Student: Which surface of the target does this binder cover?

Tutor: A largely helical face, with hydrophobic side chains beside acidic ones, plus a loop near the N-terminus. The target is a response regulatory domain-containing protein from a Candidatus Rokubacteria bacterium. All structures and binding outcomes here are computed, not measured.

Student: The target's sequence is: MAAAAETLPNLRGISTLLIEDNVDFRDAMETILQLCGARTIPVSSISEARASLETGPPDIIVSDLVLPDGTGADFMDWLRDLPSQKGGAVAVVAVTAFPHYFPAVKTRGFAAYLVKPVDLSDLCWTVASILGRGSRATSAPAP

The starting minibinder, our first template, is: SLSIYRFLLRQLKPARNDPRLARQYLKGAKQLERKYERRLRRLRAASGSSSEEAEAAEAATPELLRRVREIVRRLEAVVRQ

Co-folded model of the target and the binder:
């Protein structure tokens, strides 16, 4: 069976905060996450992301590292100062066009990083893996 | 620039053999179509007072919409098989 490239994980019941200022890329990532069943909150800046967290923490954050009002590292520093119940421990997937501009990505506590151009199915499976919702071999929920 | 369009285009062949997958992608493609339609309406309503970036988006959005509409038509044909 050729399931890996055409199969998406099951992310129903998962909320994702998506931080990306490029409209086309934000649309693409939002759409693929929604196809997996996730509720996705797209924002275009760090300030919008902070406002979204005040209404409740997501299950996971997907963030570009270069944003109009700071970096994903600046956002990560701010996030980790929050109590866990306010989102301080929420996993963050970094997305970047230039990974060697941010060589300390893994030392900043990002759960994963993806290099642009991002394979959209890789984004979904990265999220699923971090949240314990399966591996690329199948989209079925784990028992 | 159109990574979701290329993703959906690649799914047309696999979708022929999986009606559930075809309906799933059709739903996503229709949501994207409505998003581009709303964006184009908003950009055209503001075009005389907008930035250079808004003018570029207004010029580009019709082609994005046309491409997504073609994918919607193709997925509808697959679902109806």
């Amino acid at each position: 069976m050729a399931a890996a490239a055409e199969t998406l994980p099951n992310l129903r019941g998962i909320s994702t905060l998506l931080i990306e200022d490029n409209v086309d890329f934000r649309d693409a990532m939002e759409t693929i996450l929604q196809l997996c069943g996730a509720r996705t909150i797209p924002v275009s800046s760090i300030s919008e992301a902070r406002a979204s967290l005040e209404t409740g923490p997501p299950d996971i954050i997907v963030s570009d590292l270069v944003l109009p009002d700071g970096t994903g590292a600046d956002f990560m520093d701010w996030l980790r100062d929050l109590p866990s119940q306010k989102g301080g421990a929420v996993a963050v997937v970094a997305v970047t066009a230039f990974p060697h501009y941010f060589p300390a990505v893994k030392t900043r506590g990002f759960a994963a990083y993806l290099v642009k151009p991002v394979d959209l199915s890789d984004l979904c499976w990265t999220v699923a893996s971090i949240l314990g919702r399966g591996s690329r071999a199948t989209s079925a929920p784990a028992p | 620039s159109l990574s979701i369009y290329r993703f959906l285009l690649r799914q047309l062949k696999p979708a022929r053999n999986d009606p559930r997958l075809a309906r799933q992608y059709l739903k996503g493609a229709k949501q994207l179509e409505r998003k581009y339609e709303r964006r184009l309406r908003r950009l055209r309503a503001a075009s005389g007072s907008s930035s250079e970036e808004a003018e570029a988006a207004e010029a580009a959005t019709p082609e994005l919409l046309r491409r997504v509409r073609e994918i919607v038509r193709r997925l509808e044909a697959v679902v109806r098989q």

Step one is P14->W/L32->M/K35->N. Binder P14 has no steady contact, L32 grazes target D27 and T31, and K35 forms salt bridges with target D27 and E30. Is the change neutral for binding?

Tutor: No, it's predicted to be very detrimental, with no reliable bound arrangement. Losing the salt bridges may contribute, but the mutations can't be separated.

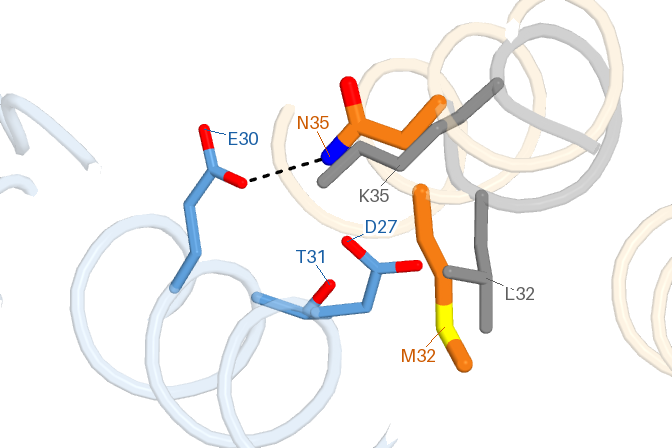
K35->N/L32->M near target D27, E30 and T31, with old side chains gray, new ones orange and target residues blue. Dashes in these pictures mark polar contacts in a single prediction; only those that persist from model to model count as bonds in the text.

Student: Binder S3 skims target F25, A28 and L120, I4 rests on target A28, T31 and L120, and L75 has no lasting contact. Does S3->I/I4->F/L75->F make a weaker binder?

Tutor: No, a stronger one by prediction, and it becomes the template. I3 settles against target D24, F25, A28 and L120, while F4 adds target I32. Larger hydrophobic groups on helix 1 probably fill this patch better.

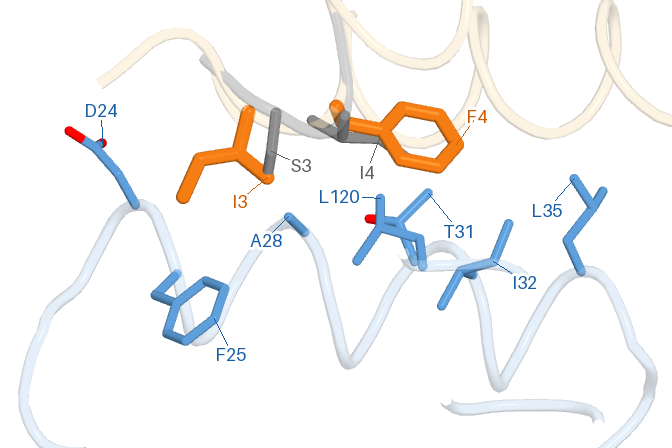
S3->I/I4->F near target D24, F25, A28, I32 and L120.

Student: Next is I3->S/P14->A/V78->I. Binder I3 holds that patch, P14 now meets target A4 and A5, and V78 has no steady partner. Is the effect on affinity positive, negative or null?

Tutor: Negative, as computed. Serine only brushes target F25, and alanine loses the loop contacts. Either loss could matter.

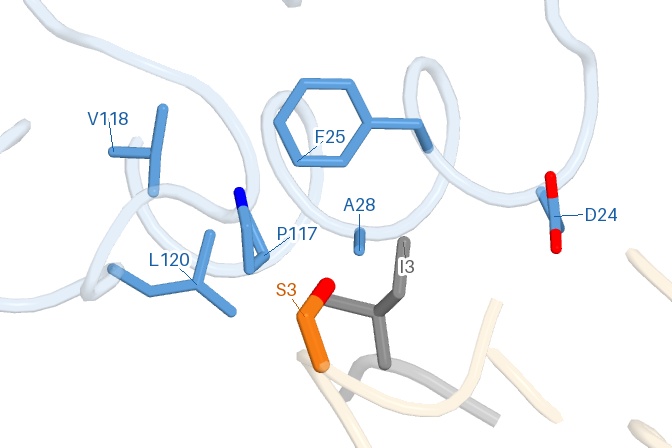
I3->S near target D24, F25, A28 and L120.

Student: Suppose someone swaps in F4->V/R10->Y. Binder F4 lies against target A28, T31, I32 and L120, while R10 grazes target D119. An upgrade?

Tutor: No, a large predicted downgrade, without a convincing placement. Valine may be too small for the space, though tyrosine could share the blame.

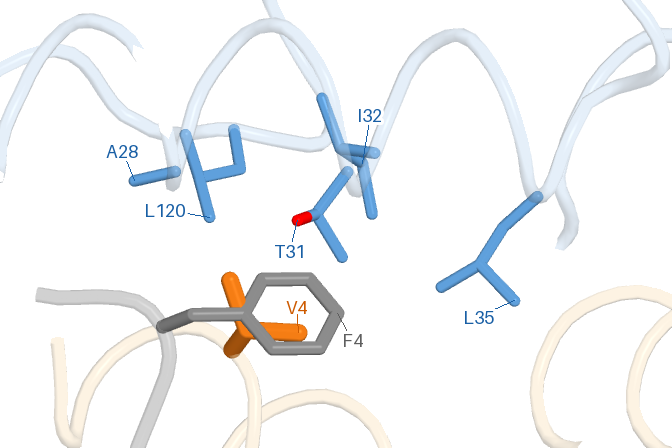
F4->V near target A28, T31, I32 and L120.

Student: On helix 2, Y25 hydrogen-bonds to target E6's backbone and touches target L8 and L35; binder K27 also meets L35. Can Y25->V/K27->Y out-bind the template?

Tutor: No, it's predicted to fall far short, and its position is uncertain. Valine can't make tyrosine's hydrogen bond or match its reach, a plausible cause.

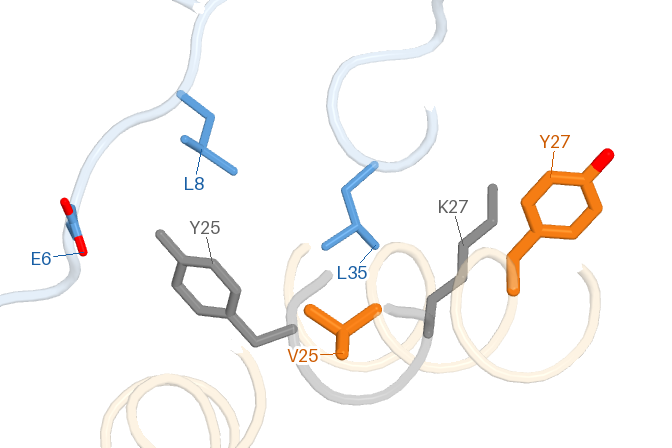
Y25->V/K27->Y near target E6, L8 and L35.

Student: Is Q31->L/V72->K neutral? Binder Q31 just reaches target T31 and L35, and V72, on helix 3, has no stable contact.

Tutor: No, it's predicted to be beneficial, and both mutations carry forward. L31 leans on target Q34 while K72 finds no partner, so better packing at the interface is the likelier reason.

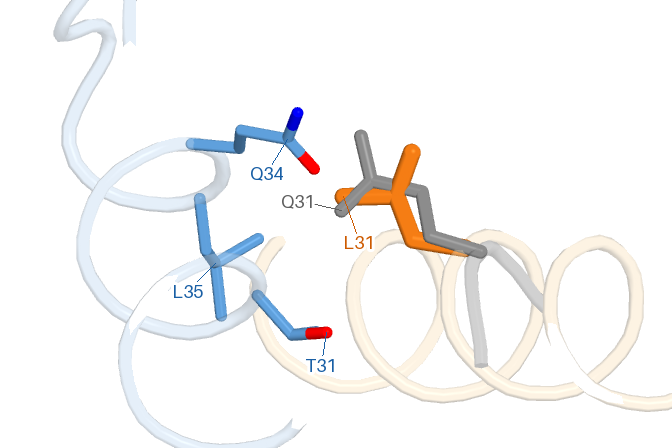
Q31->L near target T31, Q34 and L35.

Student: Does R20->D/Q24->L weaken binding? Binder R20 has no steady contact, and Q24 sits against target L35.

Tutor: No, modelled binding strengthens, giving a new template. L24 touches both target L8 and L35, plausibly extending a hydrophobic cluster. D20 stays unengaged.

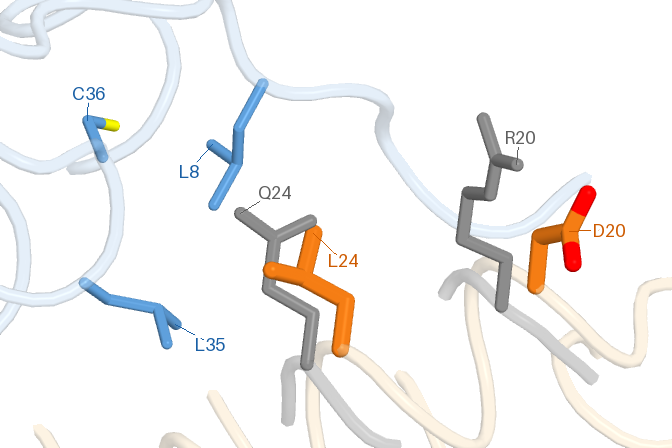
R20->D/Q24->L near target L8, L35 and C36.

Student: Binder F7 nestles against target I32 and L120, while R38 and R80 lack lasting contacts. Which way does F7->W/R38->A/R80->A move affinity, if at all?

Tutor: Downward, in the prediction. W7 adds target L8, but binder L21 loses its contact with target T7. The bigger ring may disturb the fit.

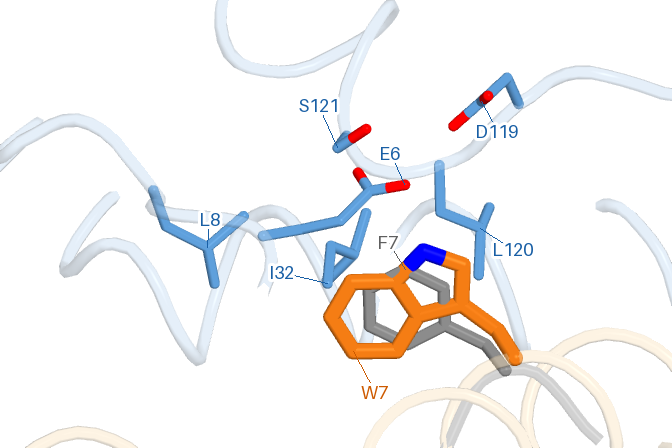
F7->W near target L8, I32 and L120.

Student: Would Y25->R/L31->M/R39->H be an upgrade? Binder Y25 engages target E6, L8 and L35, L31 touches target Q34 and L35, and R39 pairs with target D27.

Tutor: No, a steep predicted downgrade, with no dependable docking. Placing a charge beside leucines and giving up a salt bridge could both hurt.

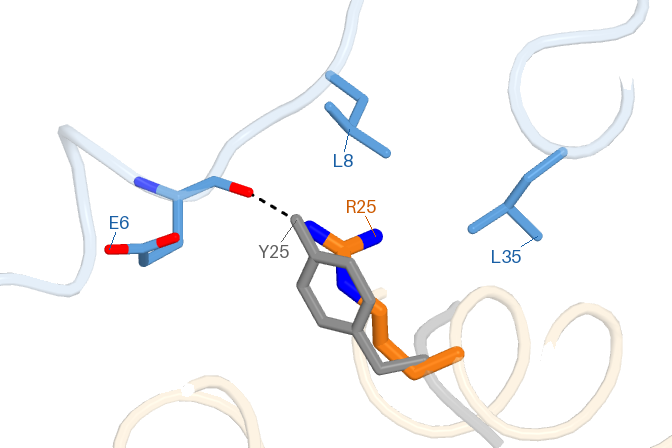
Y25->R near target E6, L8 and L35.

Student: Can F7->W/P62->Q beat the template? Binder F7 contacts target I32 and L120, and P62 has no steady partner.

Tutor: No, its computed binding falls short. W7 again reaches target L8 and the binder's N-terminus gains contacts, but binder Y25 loses its packing and R39 its salt bridge. Two setbacks with different companions suggest tryptophan is too bulky.

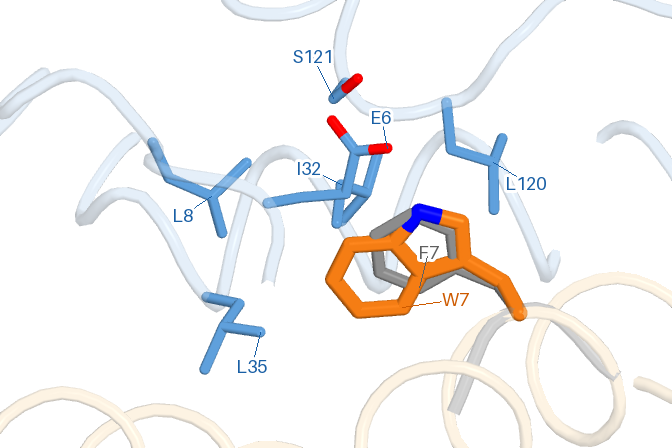
F7->W near target L8, I32, L35 and L120.

Student: Is F4->Y/F7->N neutral? Both phenylalanines touch target I32 and L120, and F4 also covers target A28 and T31.

Tutor: No, it's expected to be highly detrimental, and no clear binding mode emerges. Polar groups are probably costly to bury on this greasy patch.

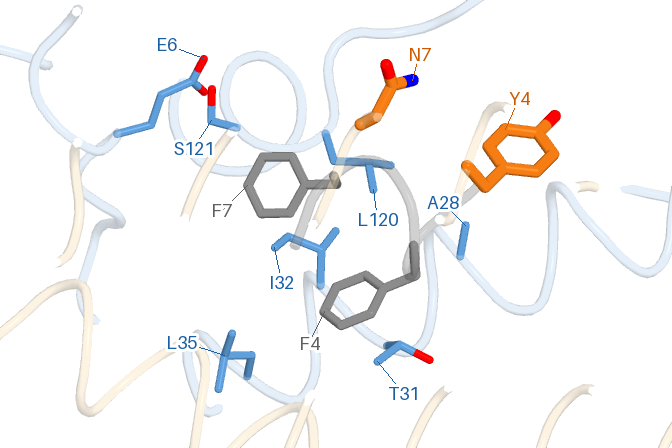
F4->Y/F7->N laid onto the template's pose, near target A28, I32 and L120.

Student: Binder F4 occupies that patch, L21 lies along target A5, E6 and T7, and R39 pairs with target D27. Does F4->D/L21->E/R39->K make a weaker binder?

Tutor: Yes, far weaker by prediction, with no trustworthy placement. Burying aspartate's charge is the leading suspect, though this step doesn't isolate it.

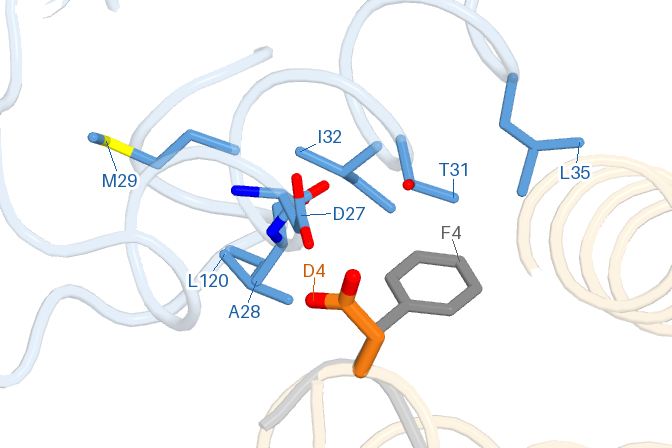
F4->D laid onto the template's pose, near target A28, T31, I32 and L120.

Student: Binder L31 touches target Q34 and L35, and K35 forms a salt bridge with target E30. Is L31->I/K35->L positive, negative or null?

Tutor: Strongly negative for modelled affinity, leaving the complex uncertain. Isoleucine's branching may fit poorly, and leucine can't keep the salt bridge.

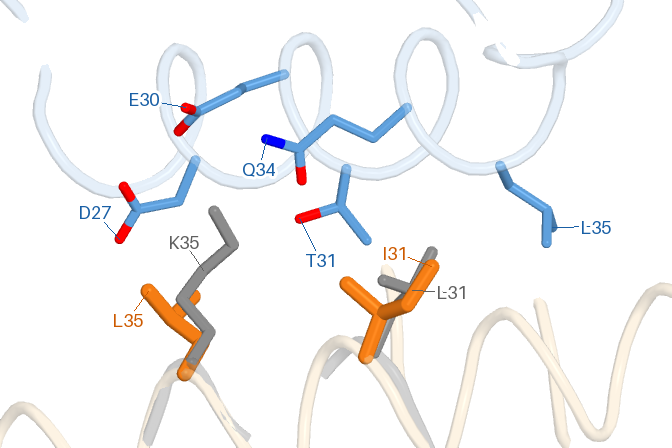
L31->I/K35->L laid onto the template's pose, near target E30, Q34 and L35.

Student: Suppose it's I3->H/K35->L instead. Binder I3 covers target D24, F25 and A28, and K35 has that same bridge. An upgrade?

Tutor: No, more of a wash in the prediction, so the template stays. H3 meets target F25, A28 and P117, and its backbone hydrogen-bonds to target D24. The new leucine rests on target D27. Apparently the bridge is dispensable here, perhaps offset by gains at the binder's N-terminus.

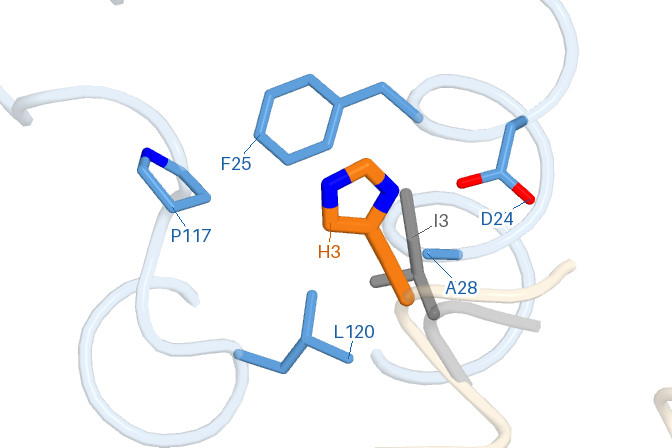
I3->H near target D24, F25, A28 and P117.

Student: Can L21->A/R34->G out-bind the template? Binder L21 lines target A5, E6 and T7, and R34 has no stable contact.

Tutor: Yes, it's predicted to, and both mutations are kept. A21 merely grazes target A5, while the backbones of binder L2 and I3 gain hydrogen bonds to target D24. The binder may settle differently, but the local contacts don't explain the gain.

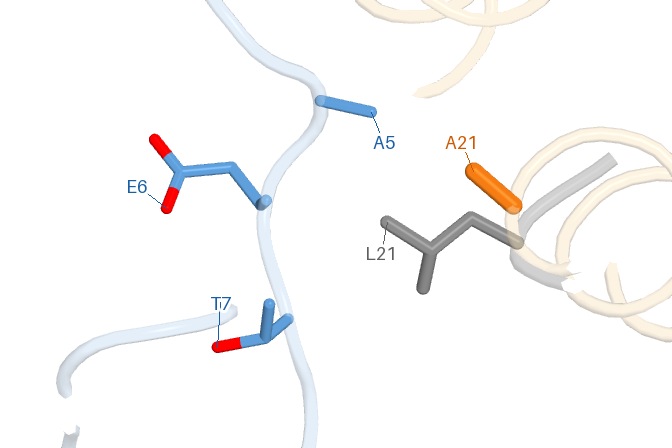
L21->A near target A5, E6 and T7.

Student: Is I3->E/K27->Q neutral? Binder I3 sits on target D24, F25 and A28, and K27 on target L35.

Tutor: No, it's computed to be detrimental. Q27 keeps its contact and E3 keeps the backbone hydrogen bond, but the glutamate loses target A28 and lies near target D24, which likely repels it.

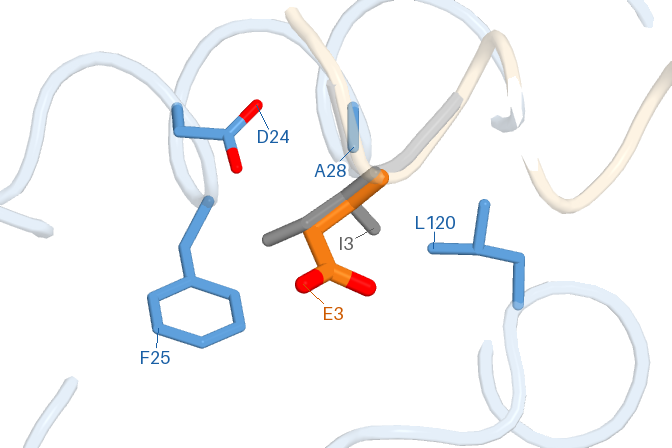
I3->E near target D24, F25 and A28.

Student: Binder S1 hydrogen-bonds to target D24, and L32 skims target T31. Does S1->N/L32->P weaken binding?

Tutor: Yes, predicted binding is much weaker, with no settled arrangement. Proline probably disrupts helix 2.

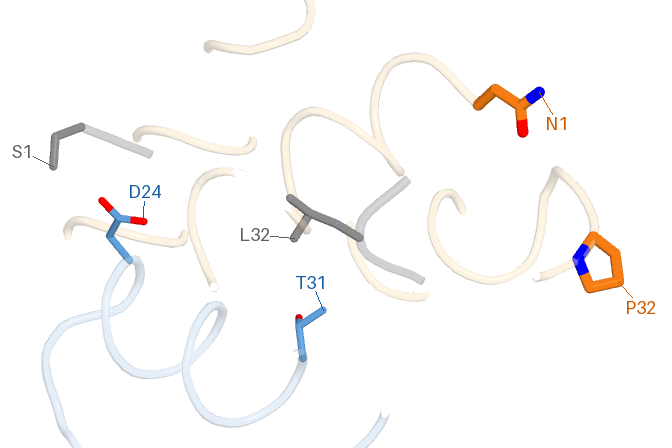
S1->N/L32->P laid onto the template's pose, near target D24 and T31.

Student: Binder F7 now touches target E6, I32 and L120, and K27 touches target L35. What effect does F7->I/K27->R have on affinity?

Tutor: A large negative one, as modelled. R27 keeps its contact, but I7 retains only target L120, and binder Q11 and P14 lose contacts with the target's loop. Isoleucine seemingly can't span what the ring does.

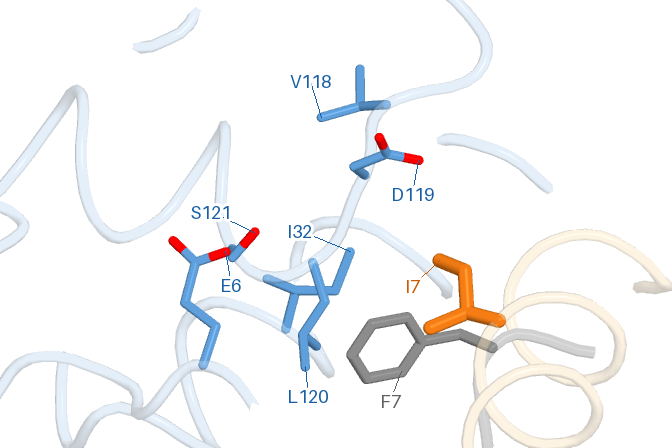
F7->I near target E6, I32 and L120.

Student: Which design comes out best overall?

Tutor: The one carrying S3->I/I4->F/R20->D/L21->A/Q24->L/Q31->L/R34->G/V72->K/L75->F, predicted to bind far better than the start, with a confidently modelled interface. Its sequence is: SLIFYRFLLRQLKPARNDPDAARLYLKGAKLLEGKYERRLRRLRAASGSSSEEAEAAEAATPELLRRVREIKRRFEAVVRQ

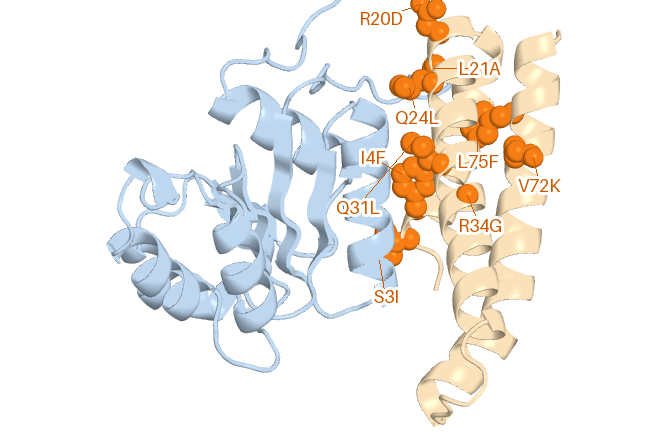
The final complex, target pale blue and binder pale orange, with side chains that differ from the start as orange spheres.

Student: So what does this target want from a binder?

Tutor: On helix 1, the predictions favor phenylalanines at 4 and 7 over target I32 and L120, and a substantial side chain such as isoleucine at 3 against target F25 and A28. On helix 2, they favor leucines at 24 and 31 and tyrosine at 25, gathered around target L35.

Polar contacts frame that core. Binder Q11 and Y25 hydrogen-bond to target E6's backbone, and the binder's N-terminus to target D24. Binder K35 and R39 pair with target E30 and D27, though K35 can be replaceable.

Since the mutations come in groups, individual lessons remain inferences. Still, the predictions disfavor small or polar residues at 4, anything bulkier or smaller than phenylalanine at 7, serine or glutamate at 3, replacing Y25, and proline within helix 2.